# Designing a minibinder for a Clostridia acyltransferase domain-containing protein

The target is a phospholipid/glycerol acyltransferase domain-containing protein from Clostridia.

Target sequence: MYKYLFYLLAVIPKTIRKKVSKRLARYFIQKYAVIDANGLENIPKVENVIFIANHLSNADGLIMQYVLEKAKAVTFLAGVKLQDELITSMVLELIPHIQIHPNKPDRKALREAIEVVKNSNSLFIFPEGTRSRAGELLKGRSGVVLIARNTNSLIVPIGIWGTEKLLPINAKGKMSREWFSRADVYINIGKPFSLASLSEEGEVIDLMMLRIAQLLPEKYKGYYK

Starting binder: MSIEEAFKRLIKILYIVRSEFRKEGKDDYSIKEMMEMLEKLLKKAPEEDKPHIRFWLKVLSLL

Every structure and outcome here is computed by a model, not measured at the bench.

## Step 1: Position 3

What does the swap p.Ile3Lys do near the start of the binder's first helix?

Prediction: Predicted binding is weaker. Binder Ile3 has no steady target contact, and the lysine variant cannot be placed reliably on the target, so contacts do not explain the loss. The starting design remains the template, the best design so far, on which the next step builds.

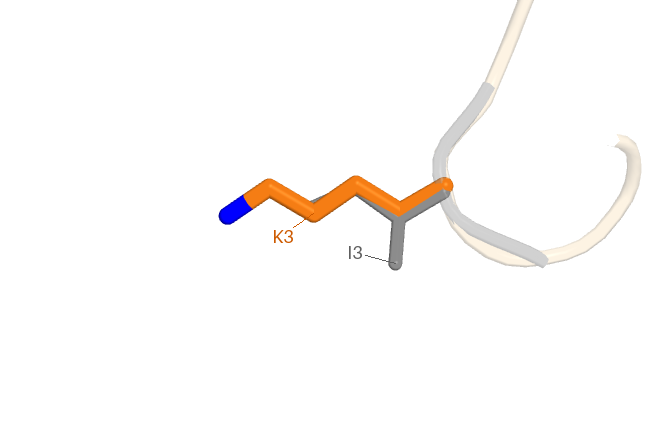
The p.Ile3Lys site, with no target residue near enough to draw; close-ups show old side chains in gray, new ones in orange and target residues in blue. Only one of the repeated predictions is pictured each time, with dashes for its possible hydrogen bonds; the text follows the consensus of the predictions, so the two can differ.

## Step 2: Positions 18, 29 and 34

How does the binder fare with p.Arg18Lys + p.Tyr29Trp + p.Met34Leu, in its first helix, the following loop and its second helix?

Prediction: It is predicted to bind far better, and all three swaps enter the template. Where binder Tyr29 rests on target Pro13, the larger Trp29 covers Ile12, Pro13 and Ile16, a nonpolar patch suited to its rings. Binder Lys18 keeps arginine's contact with target Val11, while Leu34 only grazes target Ile16, against which methionine packs.

The binder also shifts. Its Ile3 now meets target Met1 and Trp179, its Phe7 reaches target Leu5, and its Asp28 lets go of target Lys14 and the Thr15 backbone. No single swap can take the credit.

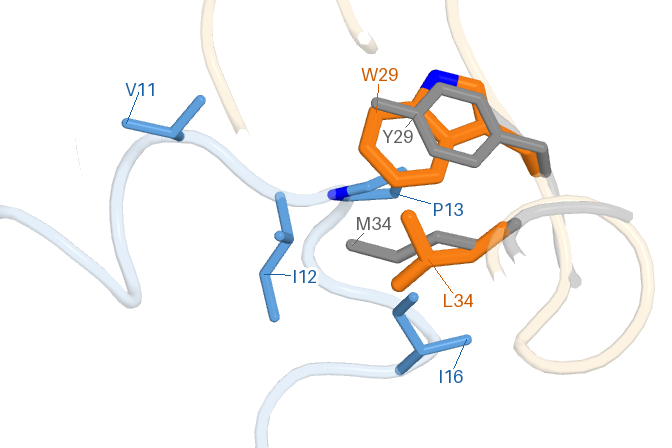
The swaps p.Tyr29Trp + p.Met34Leu beside target Val11, Ile12, Pro13 and Ile16, with the old binder overlaid on the new pose.

## Step 3: Position 63

What happens when p.Leu63Asp puts an acidic side chain at the binder's C terminus?

Prediction: Predicted binding is stronger, and the swap is kept. A backbone hydrogen bond from binder Leu63 to target Arg26 gives way to a salt bridge between Asp63 and target Arg23. A polar residue probably suits these arginine-rich surroundings better than a greasy one.

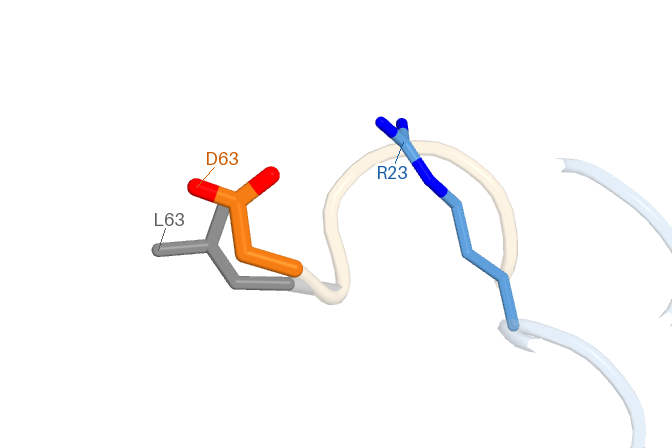
The swap p.Leu63Asp next to target Arg23.

## Step 4: Positions 31, 55 and 62

What follows from p.Ile31Phe + p.Phe55Tyr + p.Leu62Met, in the binder's second helix, third helix and tail?

Prediction: The variant is predicted to bind worse, so the template stands. Binder Phe31 keeps isoleucine's contacts with target Lys19, Val20 and Arg23 but loses Ile16. Binder Tyr55 adds a hydrogen bond to target Tyr27 but leaves Leu24. Binder Met62 retains the backbone hydrogen bond to target Arg23 without leucine's packing against Arg26 and Tyr27, and binder Lys58 also parts from Tyr27. The lost packing may outweigh the new bond, though the swaps cannot be judged separately.

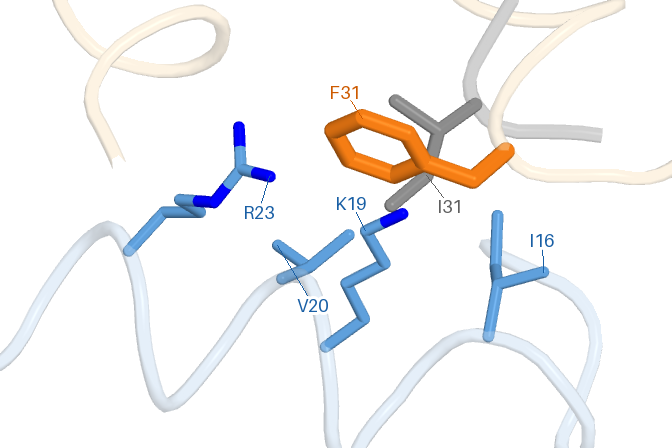
The swap p.Ile31Phe with target Ile16, Lys19, Val20 and Arg23.

## Step 5: Positions 3, 12 and 62

How do two glutamates in the binder's first helix and a proline in its tail, p.Ile3Glu + p.Lys12Glu + p.Leu62Pro, play out?

Prediction: Together they weaken predicted binding, and none is kept. Binder Glu3 stays against target Trp179 and hydrogen-bonds to it, but loses Met1. Binder position 12 has no steady partner either way. Binder Pro62 gives up leucine's contacts with target Arg23, Arg26 and Tyr27.

Elsewhere, binder Ile11 and Tyr15 gain target Tyr7, while binder Phe7 and Leu14 leave target Leu8 and binder Trp29 leaves target Ile12. As in step 1, a charge at position 3 may be unwelcome, but here its effect is not isolated.

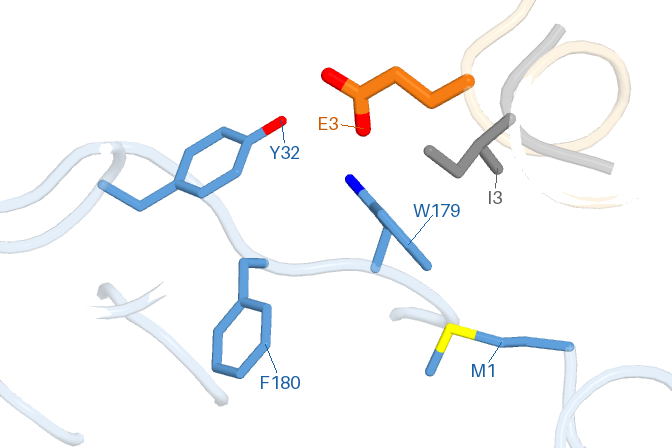
The swap p.Ile3Glu among target Met1, Tyr32, Trp179 and Phe180.

## Step 6: Position 30

What comes of p.Ser30Leu, in the loop just before the binder's second helix?

Prediction: Predicted binding is far weaker, and the template keeps serine. Binder Ser30 only brushes target Ile16, and the variant has no dependable modelled position. Serine often caps the start of a helix, so leucine might disturb the binder's own shape, but the contacts cannot confirm this.

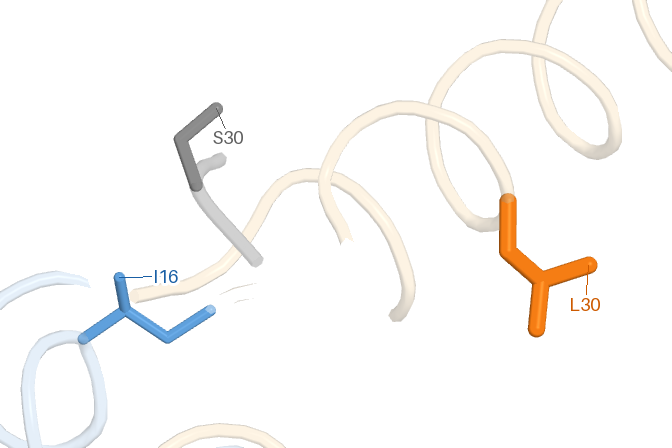
The swap p.Ser30Leu near target Ile16, overlaid on the template's pose.

## Step 7: Positions 15, 29 and 63

Where does p.Tyr15Lys + p.Trp29Tyr + p.Asp63Gln, spanning the first helix, loop and tail, leave the binder?

Prediction: It is predicted to bind about as well, and the template is unchanged. Binder Lys15 meets target Val11 as tyrosine does. Binder Tyr29 keeps target Pro13 but loses Ile12 and Ile16, and binder Gln63 trades the salt bridge to target Arg23 for a faint touch on Arg26. Binder Leu60 gains target Val20. In this combination, neither the tryptophan nor the salt bridge appears essential.

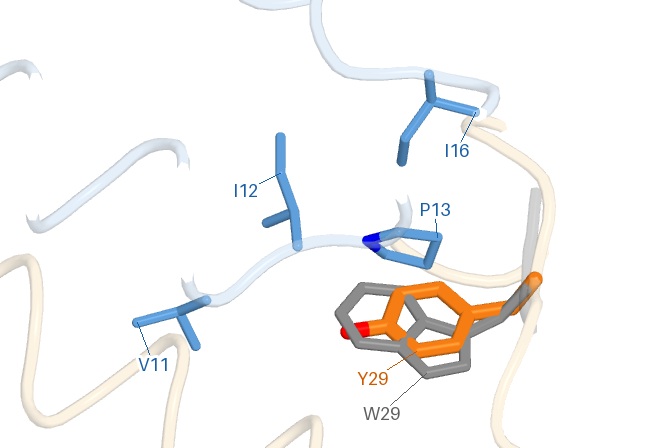
The swap p.Trp29Tyr with target Val11, Ile12, Pro13 and Ile16.

## Step 8: Position 35

What is the effect of p.Met35Lys, a new charge in the binder's second helix?

Prediction: Predicted binding holds about level, and methionine stays. Neither side chain makes a lasting contact with the target, which may be why the charge is tolerated.

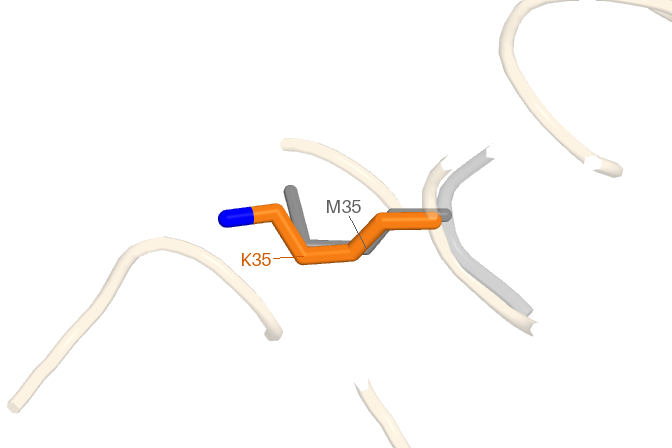
The p.Met35Lys site, with no target residue close enough to show.

## Step 9: Position 31

What if p.Ile31Val trims one carbon from a side chain at the start of the binder's second helix?

Prediction: There is little change in predicted binding, so the template keeps isoleucine. Binder Val31 holds target Ile16 and Lys19 but no longer reaches Val20 or Arg23. Binder Leu60 picks up target Val20, perhaps compensating. Unlike the phenylalanine of step 4, valine preserves the Ile16 contact.

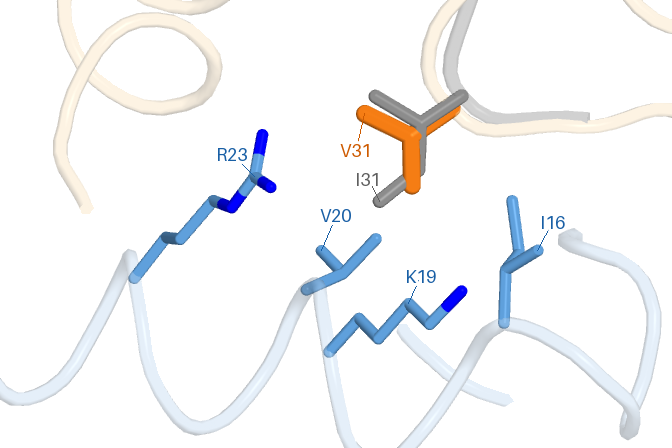
The swap p.Ile31Val beside target Ile16, Lys19, Val20 and Arg23.

## Step 10: Positions 10, 55 and 60

How does the binder respond to p.Leu10Phe + p.Phe55Val + p.Leu60Tyr in its first and third helices?

Prediction: It is predicted to bind far worse, and the swaps are dropped. In the template, binder Leu10 skims target Leu8, binder Phe55 lies against target Leu24 and Tyr27, and the backbone of binder Leu60 hydrogen-bonds to target Arg23. The variant's placement is too uncertain to read new contacts. Losing the ring at 55 or crowding at 10 or 60 could each contribute.

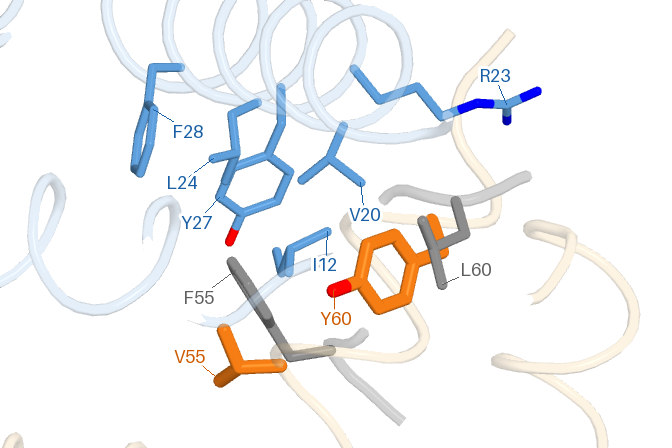
The swaps p.Phe55Val + p.Leu60Tyr with target Ile12, Val20, Arg23, Leu24, Tyr27 and Phe28.

## Step 11: Position 59

What does a longer, flexible side chain, p.Val59Met, do in the binder's third helix?

Prediction: Weaker predicted binding results, and valine stays. Both side chains contact target Arg23, Leu24 and Tyr27, but with methionine, binder Trp56 loses target Leu24 and binder Lys58 loses target Tyr27. The extra length may hold these neighbours away from the target.

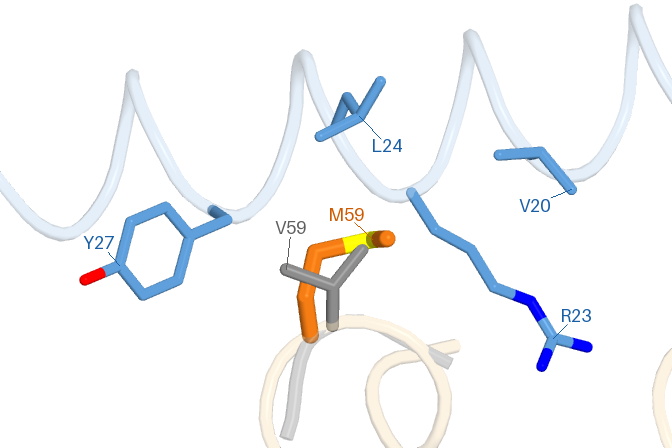
The swap p.Val59Met facing target Val20, Arg23, Leu24 and Tyr27.

## Step 12: Position 29

What happens when p.Trp29Tyr alone restores the binder's original loop residue?

Prediction: Predicted binding is much the same, and tryptophan remains in the template. Binder Tyr29 again keeps target Pro13 while losing Ile12 and Ile16. Binder Leu60 gains target Val20, and binder Lys18 loses target Val11. Despite its wider contacts, tryptophan seems unnecessary for keeping the gain of step 2.

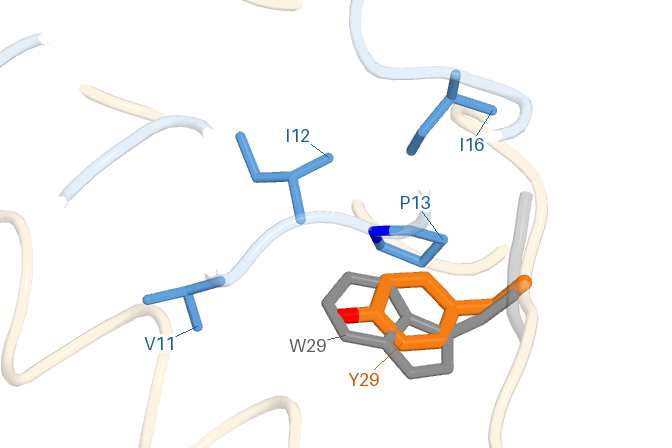
The lone swap p.Trp29Tyr near target Val11, Ile12, Pro13 and Ile16.

## Step 13: Position 59

How does an aromatic ring, p.Val59Tyr, fare in the binder's third helix?

Prediction: This design is predicted to bind far worse and is set aside. Binder Val59 nestles among target Arg23, Leu24 and Tyr27, whereas the tyrosine variant yields no trustworthy arrangement of the two proteins. Together with step 11, this suggests a tight space where added bulk is increasingly costly.

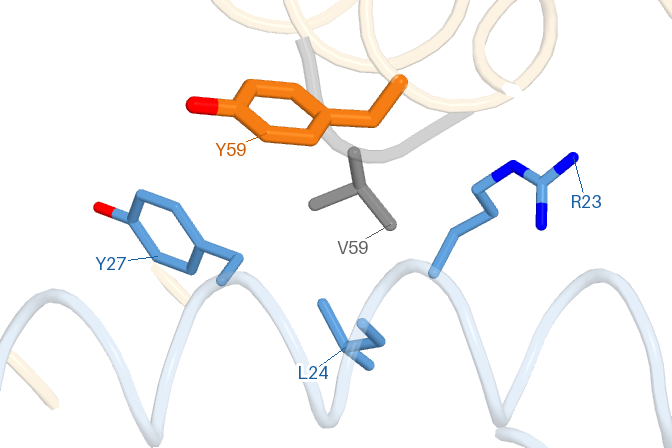
The swap p.Val59Tyr with target Arg23, Leu24 and Tyr27.

## Step 14: Position 62

What changes when p.Leu62Ile moves a side-chain branch in the binder's tail?

Prediction: The two designs are predicted to bind about equally, so leucine stays. Binder Ile62 preserves both the backbone hydrogen bond to target Arg23 and the packing against Arg26 and Tyr27, consistent with its similar size and chemistry.

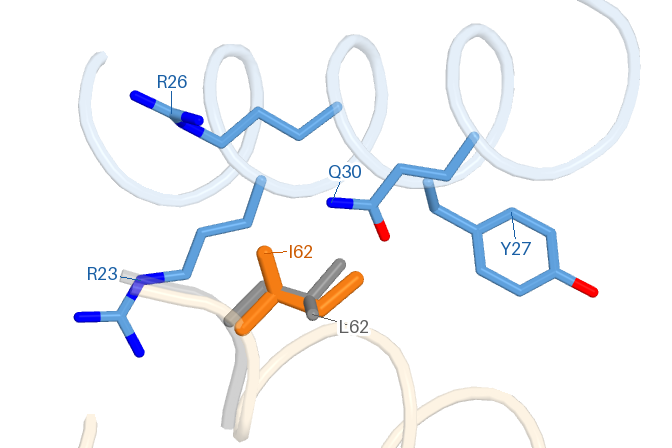
The swap p.Leu62Ile beside target Arg23, Arg26, Tyr27 and Gln30.

## Step 15: Positions 15, 22 and 62

What results from p.Tyr15Gln + p.Arg22Lys + p.Leu62Gly, in the binder's first helix and tail?

Prediction: Predicted binding hardly moves, and the template is retained. Binder Gln15 keeps the contact with target Val11, and binder position 22 has no steady partner before or after. Binder Gly62 loses leucine's packing and hydrogen bond, merely grazing target Arg23, while binder Leu60 gains target Val20. The contacts at 62 seem dispensable here, which cautions against blaming that position for steps 4 and 5.

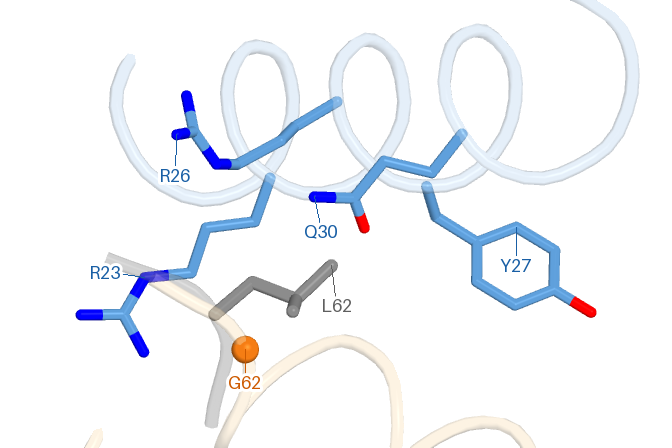
The swap p.Leu62Gly with target Arg23, Arg26, Tyr27 and Gln30.

## What this target wants from a binder

The best design is the template from step 3, carrying p.Arg18Lys + p.Tyr29Trp + p.Met34Leu + p.Leu63Asp. It is predicted to bind far better than the start, with a confidently modelled interface.

Final binder: MSIEEAFKRLIKILYIVKSEFRKEGKDDWSIKELMEMLEKLLKKAPEEDKPHIRFWLKVLSLD

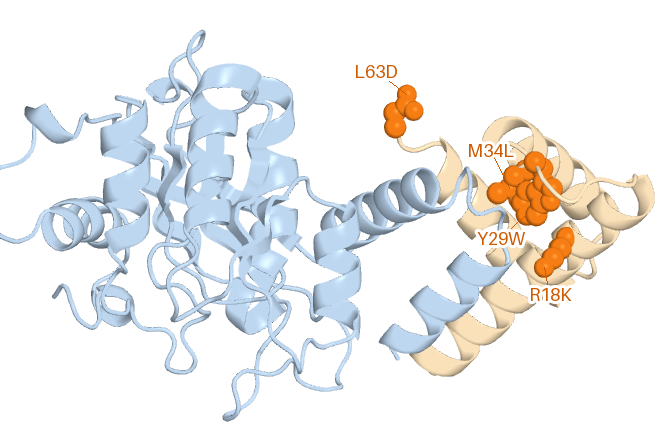
The whole final complex, with the target pale blue, the binder pale orange and side chains that differ from the start as orange spheres.

The predictions favor a largely nonpolar binding face. In the binder's first helix, Ile3 meets target Met1 and Trp179, while binder Phe7, Ile11 and Leu14 gather around target Leu8. In the third helix, binder Phe55, Trp56 and Val59 cover target Leu24 and Tyr27 between them. Binder Glu4 and Asp28 add hydrogen bonds to target Tyr4 and Thr15, respectively. Several of these positions are never varied, so their roles rest on modelled contacts alone.

The favored binder side chains are compact valine at 59, tryptophan or tyrosine at 29 against target Pro13, serine at 30, isoleucine or valine at 31 against target Ile16, and a polar residue such as aspartate at 63 near the target's arginines. Positions 15, 22, 35 and 62 appear more forgiving.

The predictions argue against bulk at binder position 59, leucine at 30 and probably charge at 3. They also lean toward keeping binder Phe55, although it is only ever replaced alongside other swaps.